Antibody Fv designs against a BAR domain-containing protein

The starting design is an antibody Fv set against helices and adjoining loop residues of a BAR domain-containing protein from a Deltaproteobacteria bacterium, with the heavy chain supplying most of the interface. All structures and outcomes here are computed, and none has been tested by experiment.

Target: MSERMKMLKEVAICADKFPKKTESLGGIATEAFGNKHKAQIKSLENIANTALKVSDVLDYIKRQTGKSEQDKRWKSKQLGERLLNEIREHLKKDRDTVCKRLNITAEENHLEVYLLLIREFVRQVVIHYEYEISKL

Starting design: VH: QVQLVESGPGRVKPSQTLSLTCTVSGDSISRHPSDWNWIRQPAGKELEWIGRIINMAFIEYNPSLKSRVTISVDRSKNEFSLTLNSVTAADTAVYFCGRIQRPLAKAYWGQGTLVTVSS VL: AIQMTQSPSTLSASVGDRVTITCRASQDVNNFLAWYQQKPGKAPKLLIYDADKLASGVPTRFSGSGSGTEFTLTISSLQPDDFASYYCQQEYRGGTFGRGTKVEIK

A model of the two together, with the target as the first chain:
């Protein structure tokens, strides 16, 4: 099995453990955005899919959360803060676990693992959001 | 019809642990995004929020109680529970469990259970 | 912790009166504020969520307004069923209740 295939398998194993968090965050996103404000959570998904650096994803979330009092959707149940915490703390630990398990030491491969985990996490949040919206 | 029922001992001795269970019927606690709350009210006094579980994953506690309180969930029994350690007479109250189903804030409350802390 | 200051603590009113209850948060809670009604020996009943949204099955004489740190519950024409205690609750960080307002018959 190639080193890249081993990496993708380990990322998938971590991602199978996400559903408790991503279901809950998807539910918070349903409360925050409803059916009429899908664009904000979909933009997060698009940024995660195309980001070359983690700060692109974090900065989008920070910008949305810091909006004026009139646009408070990302503050609902601390949605924005919870997403930032998951990325900075929990997915970073998952990255380190994957990299340690596979003896990955190169910085660009650490970044790749981290971005793969972020993409999968955000994808799951959006899927759960869409599923809950479909029940309305 | 969704129904919440509190259960546990009516009396707990000082310094011991109070344990309550909220049994949910008529729906799965995992089916819809919901806030699951514990609140209490001493006789003739105000409502006090104890804590909540948001969507079965994220837990928040009243800061004044956080060192003594644990809220947990058992999905297989469709229950969520309250544990309060080192109780005193000040913990004597009617305890209510509640569900706020989102996004339209549909509220369901138990009828409450009295817990008396005394020797 | 976010503190909620509710006023008045007690209010005497007659059927048909317009009743106004205020709630002030120690910090900005945006619109994450609920209003509850409670009668003696009963569980609280949700009236208003997100500051101004009427909960299902609640009569339209109840309305909420405000954002940030100042909030108001209004009963446009008090009915016999409305003599009860009323509580605000912020839901921005945790779920702190105000101390309540008892609405009594004059």
């Amino acid at each position: 099995m190639s080193e890249r295939m081993k990496m993708l398998k380990e990322v998938a194993i971590c991602a199978d453990k996400f559903p408790k968090k991503t279901e809950s965050l998807g539910g918070i996103a349903t409360e925050a955005f409803g059916n009429k404000h899908k664009a904000q959570i979909k933009s997060l998904e698009n940024i995660a899919n195309t980001a070359l650096k983690v700060s692109d994803v974090l900065d989008y979330i920070k910008r949305q959360t810091g909006k004026s009092e009139q646009d408070k959707r990302w503050k609902s149940k601390q949605l924005g803060e919870r997403l930032l915490n998951e990325i900075r703390e929990h997915l970073k630990k998952d990255r380190d676990t994957v990299c340690k398990r596979l003896n990955i030491t190169a910085e660009e491969n650490h970044l790749e693992v981290y971005l793969l985990l972020i993409r999968e996490f955000v994808r799951q949040v959006v899927i759960h959001y869409e599923y809950e919206i479909s029940k309305l | 019809q969704v129904q919440l029922v509190e259960s546990g001992p009516g009396r707990v001795k000082p310094s011991q642990t109070l344990s309550l269970t909220c049994t949910v019927s008529g729906d799965s606690i995992s089916r819809h995004p919901s806030d699951w709350n514990w609140i209490r009210q001493p006789a003739g006094k105000e409502l006090e929020w104890i804590g909540r579980i948001i969507n079965m994953a994220f837990i928040e506690y009243n800061p004044s109680l956080k060192s003594r309180v644990t809220i947990s969930v058992d999905r297989s029994k469709n229950e969520f529970s309250l544990t309060l350690n080192s109780v005193t007479a000040a913990d004597t109250a009617v305890y209510f469990c509640g569900r706020i189903q989102r996004p339209l804030a549909k509220a369901y409350w138990g009828q409450g259970t009295l817990v008396t802390v005394s020797s | 912790a976010i503190q909620m200051t509710q006023s008045p603590s007690t209010l005497s009113a007659s059927v048909g009166d317009r009743v106004t209850i205020t709630c002030r948060a120690s910090q900005d809670v945006n619109n994450f504020l609920a209003w509850y009604q409670q009668k003696p020996g009963k569980a609280p009943k949700l009236l208003i969520y997100d500051a101004d949204k009427l909960a299902s099955g609640v009569p339209t004489r109840f309305s909420g307004s405000g954002s940030g740190t100042e909030f108001t519950l209004t009963i446009s024409s008090l009915q016999p069923d409305d003599f009860a205690s009323y509580y605000c609750q912020q839901e921005y960080r945790g779920g702190t209740f105000g101390r309540g307002t008892k609405v009594e018959i004059k």

Binder residues carry H: for the heavy chain or L: for the light chain, and target residues have no prefix. Numbering is sequential along each chain and follows no antibody scheme.

In CDR-H2, H:Ile54, H:Asn55, H:Ala57 and H:Phe58 lie along the helix from Lys20 to Ile28, and H:Glu60 forms a salt bridge with Arg82. H:Asp35 of CDR-H1 pairs with Lys77, while CDR-H3 reaches Glu31 and Leu136. The light chain meets the stretch from Lys72 to Glu81. Each trial makes a mutation in the best design so far, called the incumbent.

Trial 1. H:F58Y, compared with the starting design, produces tighter predicted binding. The phenylalanine lies against Lys21, Ser24, Leu25, Ile28 and Arg82. Tyrosine keeps the packing with Ser24, Leu25 and Arg82 and adds a hydrogen bond to Glu86, while L:Arg93 gains one to Gln78. The site seems to suit a ring that can also offer a hydroxyl to a nearby carboxylate. This variant becomes the incumbent.

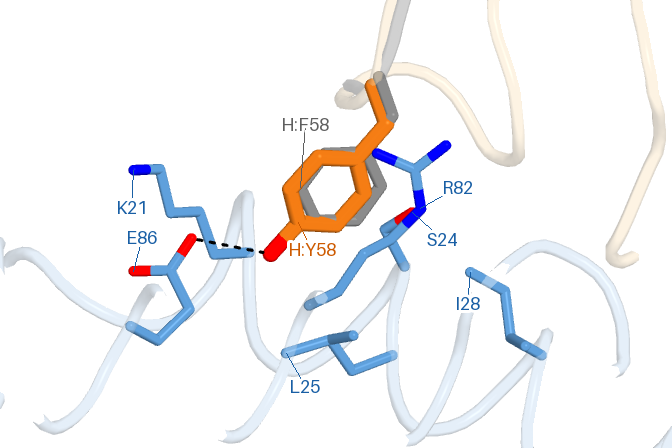
H:F58Y with Lys21, Ser24, Leu25, Ile28, Arg82 and Glu86, showing the old side chain in gray, the new one in orange and target residues in blue. These views use one predicted model apiece and draw its polar contacts as dashes; the text goes by what most predictions agree on, which may be fewer bonds.

Trial 2. Carrying L:N30T, the binder is essentially unchanged in predicted binding relative to the incumbent. This CDR-L1 asparagine only grazes Lys75. Threonine rests against Lys72, but neighboring L:Asn31 loses its own contact with that lysine, so the exchange probably evens out. The mutation is not kept.

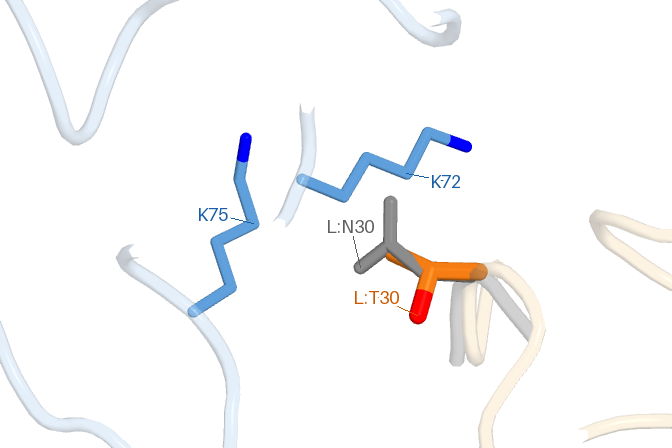
L:N30T beside Lys72 and Lys75.

Trial 3. When L:R93Q is modeled, the complex with the target is destabilized. The CDR-L3 arginine forms a salt bridge with Glu81 and both touches and hydrogen-bonds to Gln78. The shorter, neutral glutamine bonds to the backbone of Lys75 instead, and the binder shifts on the target. L:Tyr92 gains a hydrogen bond to the Lys72 backbone, but heavy-chain contacts with Gly27, Lys77 and Lys135 are lost, and H:Arg75 approaches the like-charged Lys20. The cost may lie in this wider rearrangement. The incumbent stays.

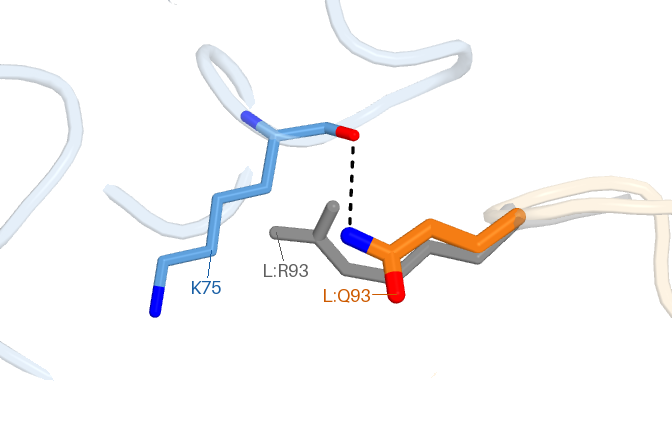
L:R93Q near Lys75, with the old binder superimposed on the new pose.

Trial 4. H:Y58N, set against the incumbent, produces much looser predicted binding. The variant cannot be placed reliably on the target, so its contacts are unknown. Asparagine is small and polar, and it plausibly can neither cover Ser24, Leu25 and Arg82 as the ring does nor reach Glu86. H:Tyr58 remains.

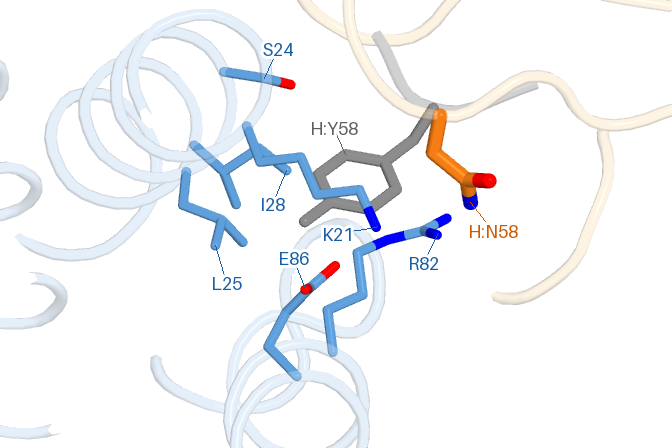
H:Y58N overlaid on the earlier design's pose, among Lys21, Ser24, Leu25, Ile28, Arg82 and Glu86.

Trial 5. With H:Y58W, the binder is impaired in predicted binding relative to the incumbent. Tryptophan still covers Ser24, Leu25 and Arg82 and also touches Ile28, but it makes no hydrogen bond to Glu86. The bonds from the H:Ile54 backbone to Ser24 and from L:Arg93 to Gln78 disappear too, as does the contact of H:Ala57 with Lys20. The larger ring appears to unsettle its neighbors, and it is not adopted.

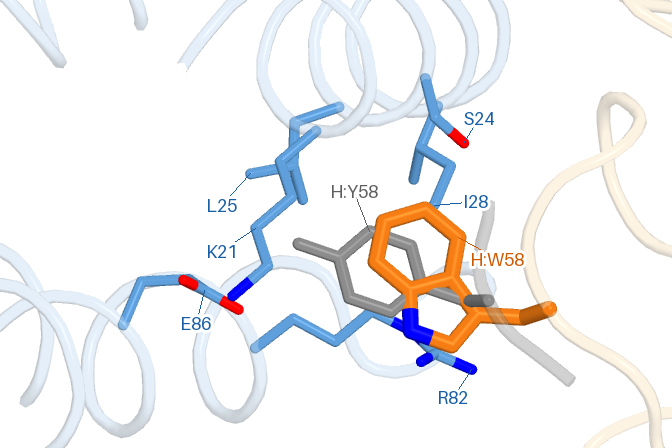
H:Y58W surrounded by Lys21, Ser24, Leu25, Ile28, Arg82 and Glu86.

Trial 6. When H:P103V is modeled, the complex is stabilized. Proline at this CDR-H3 position touches only Leu136, whereas valine also reaches Thr30 and Glu31. Next door, H:Arg102 gives up its salt bridge with Glu31, gains a hydrogen bond to Ser76 and moves clear of the positive Lys77. H:Asp35 takes over from H:Arg52 in packing against that lysine. The gain may reflect both the branched hydrophobic side chain and a backbone freed from the proline ring. H:Val103 joins H:Tyr58 in the incumbent.

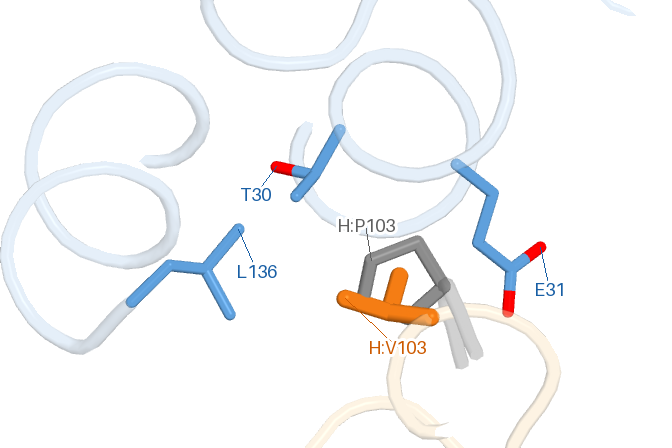
H:P103V with Thr30, Glu31 and Leu136.

Trial 7. H:N55R gives looser computed binding than the incumbent. The CDR-H2 asparagine sits against Ser24 and hydrogen-bonds to its backbone. Arginine drops that bond, lies along Ser24 and Gly27, and forms salt bridges with Glu31 and Glu132. Meanwhile CDR-H1 loses the backbone bond from H:Arg31 to Lys135, along with the packing of H:Pro33 against Gly27 and H:Asp35 against Lys77. The new charge pairs apparently do not repay the disturbance to that loop, and the asparagine stays.

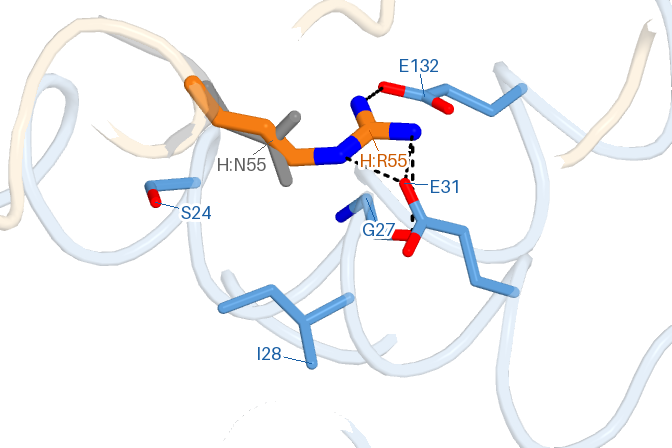
H:N55R with Ser24, Gly27, Ile28, Glu31 and Glu132.

Trial 8. Carrying L:R93Y, the binder is expected to bind about as well as the incumbent. The arginine's contacts with Gln78 and Glu81 vanish, and tyrosine finds no lasting partner, although L:Tyr92 now leans on Gln78. The Glu81 salt bridge therefore looks dispensable, which suggests that its loss alone does not account for the glutamine result. The incumbent is unchanged.

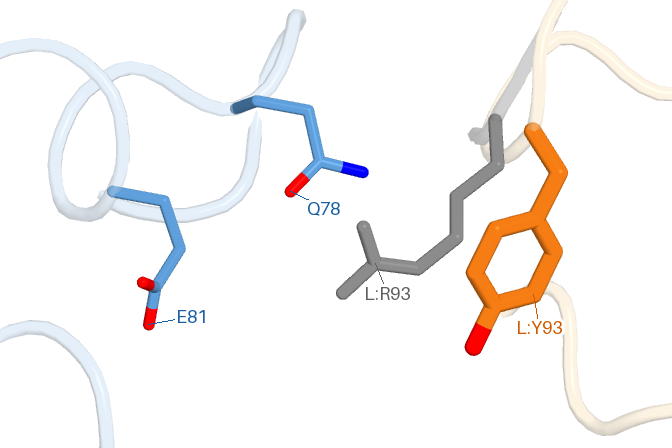
L:R93Y beside Gln78 and Glu81.

Trial 9. Modeling H:Y58L yields a less stable complex. Leucine retains Ser24 and Arg82 but lacks the tyrosine's packing with Lys21 and Leu25 and its hydrogen bond to Glu86. Elsewhere, L:Asn30 gains a bond to Lys72 and H:Asp35 stops packing against Lys77. Hydrophobic character alone seems insufficient here without the reach of the ring. Tyrosine is retained.

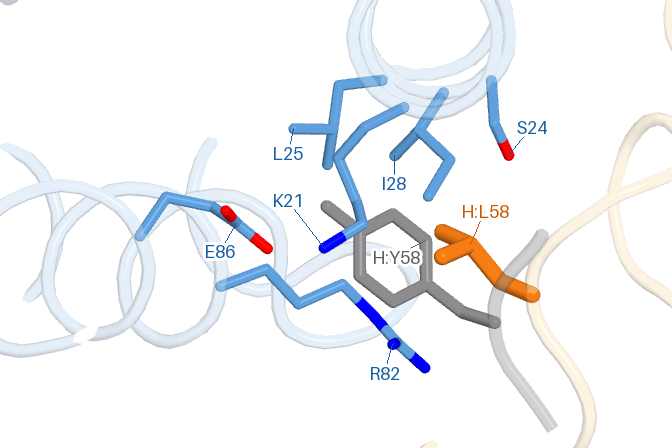
H:Y58L among Lys21, Ser24, Leu25, Ile28, Arg82 and Glu86.

Trial 10. H:N55F, compared with the incumbent, produces roughly equivalent predicted binding. Phenylalanine cannot form the hydrogen bond to the Ser24 backbone, but it spreads over Ser24, Gly27, Ile28 and Glu31. The broader packing probably compensates, and unlike arginine the ring leaves the CDR-H1 contacts intact. The mutation is not carried forward.

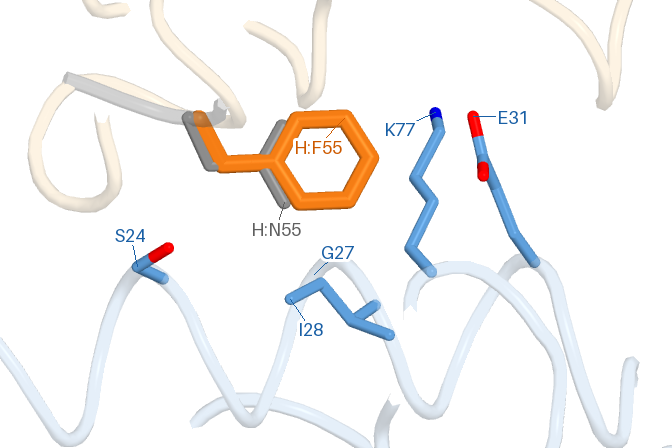
H:N55F with Ser24, Gly27, Ile28, Glu31 and Lys77.

Trial 11. Bearing H:E60R, the binder is severely impaired in predicted binding. The glutamate pairs with Arg82, and the variant has no dependable placement from which to read new contacts. The likely cause is that reversing the charge turns attraction to Arg82 into repulsion. H:Glu60 stays.

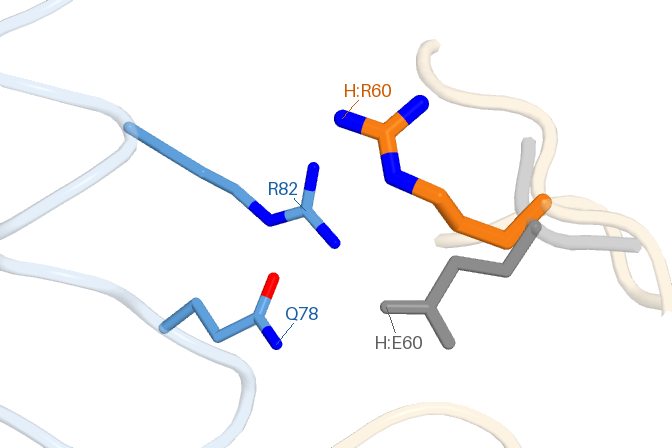
H:E60R overlaid on the earlier design's pose, near Gln78 and Arg82.

Trial 12. When H:D35P is modeled, the complex is strongly destabilized. The aspartate, though close to the like-charged Glu31, lies against Lys77 and forms a salt bridge with it. No trustworthy arrangement emerges for the variant. Proline removes both the charge and a backbone hydrogen-bond donor while constraining the chain, and this trial cannot separate those effects. The incumbent keeps its aspartate.

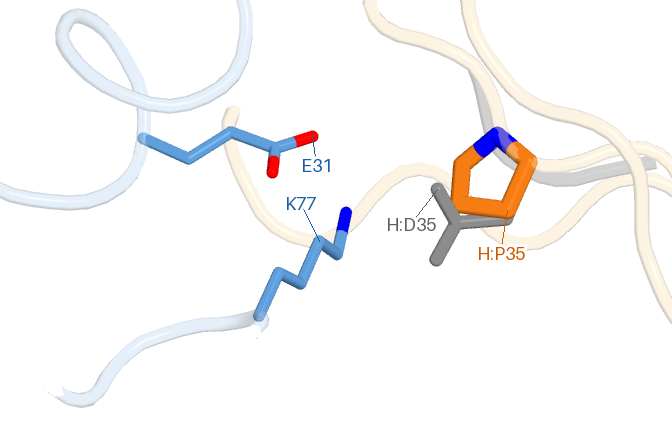
H:D35P overlaid on the earlier design's pose, with Glu31 and Lys77.

Trial 13. L:Y92E produces computed binding about equal to the incumbent's. This CDR-L3 tyrosine hydrogen-bonds to Gln78 through its backbone, whereas glutamate only brushes Lys75 and Gln78. Among other changes, H:Glu60 gains a bond to Gln78 and H:His32 meets Glu23, while H:Arg31 loses its bond to Lys135 and H:Pro33 leaves Glu132. Gains and losses seem to cancel, and the added acid forms no salt bridge. The mutation is set aside.

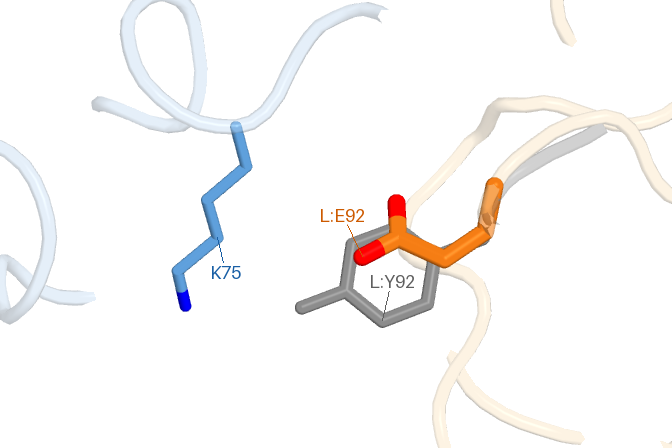
L:Y92E beside Lys75.

Trial 14. Carrying H:A57D, the binder is greatly improved in predicted binding over the incumbent. Alanine at this CDR-H2 position touches only Lys20. Aspartate lies against Lys20, Lys21 and Ser24, forming a salt bridge with Lys21 and a hydrogen bond to Ser24. A short acidic side chain appears well matched to this basic, polar patch. CDR-H1 also adjusts, picking up Glu23 and Thr30 while letting go of Glu132 and Lys135. The mutation is kept.

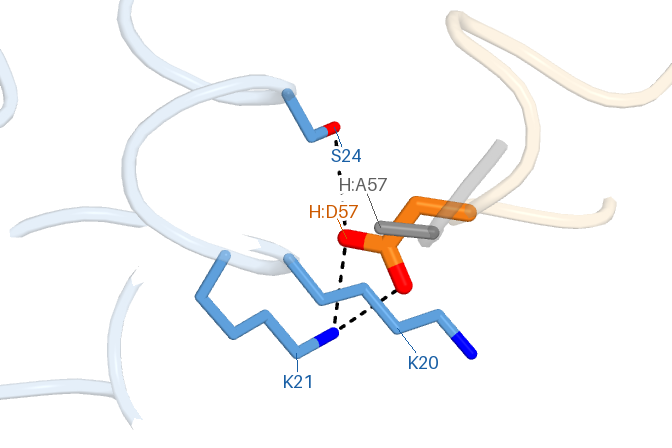
H:A57D with Lys20, Lys21 and Ser24.

The best design overall combines H:A57D, H:F58Y and H:P103V. It is predicted to bind far better than the starting design, and its interface is modeled with confidence.

Final design: VH: QVQLVESGPGRVKPSQTLSLTCTVSGDSISRHPSDWNWIRQPAGKELEWIGRIINMDYIEYNPSLKSRVTISVDRSKNEFSLTLNSVTAADTAVYFCGRIQRVLAKAYWGQGTLVTVSS VL: AIQMTQSPSTLSASVGDRVTITCRASQDVNNFLAWYQQKPGKAPKLLIYDADKLASGVPTRFSGSGSGTEFTLTISSLQPDDFASYYCQQEYRGGTFGRGTKVEIK

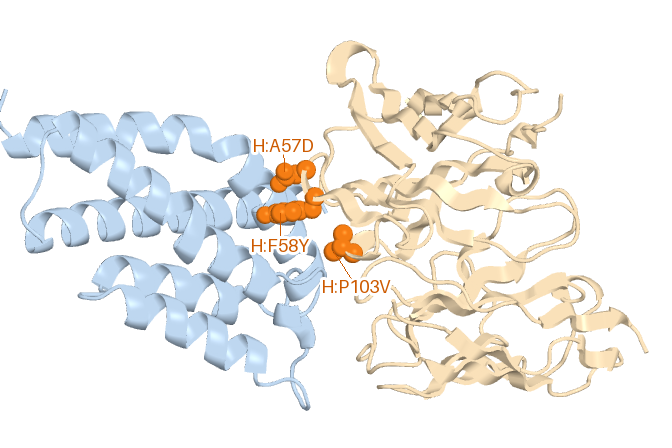
The whole final complex, with the target in pale blue, the binder in pale orange and the side chains that differ from the start as orange spheres.

Against this target, the predictions favor acidic side chains placed directly opposite basic ones: H:Asp35 with Lys77, H:Asp57 with Lys21 and H:Glu60 with Arg82. They prefer H:Tyr58, lying over Ser24, Leu25, Ile28 and Arg82, to phenylalanine, tryptophan, leucine and especially asparagine. Its bond to Glu86 is absent from the final model, so size and shape may matter as much as that bond. They also favor the compact, hydrophobic H:Val103 over proline against Glu31 and Leu136.

There is more latitude at H:Asn55, which tolerates phenylalanine, and at L:Asn30, L:Tyr92 and L:Arg93, each of which accepts a substitution without predicted gain. The models argue most strongly against a positive charge facing Arg82, proline in place of H:Asp35 and a small polar replacement for H:Tyr58. They also disfavor H:N55R and L:R93Q, whose new local bonds come at the expense of existing heavy-chain contacts.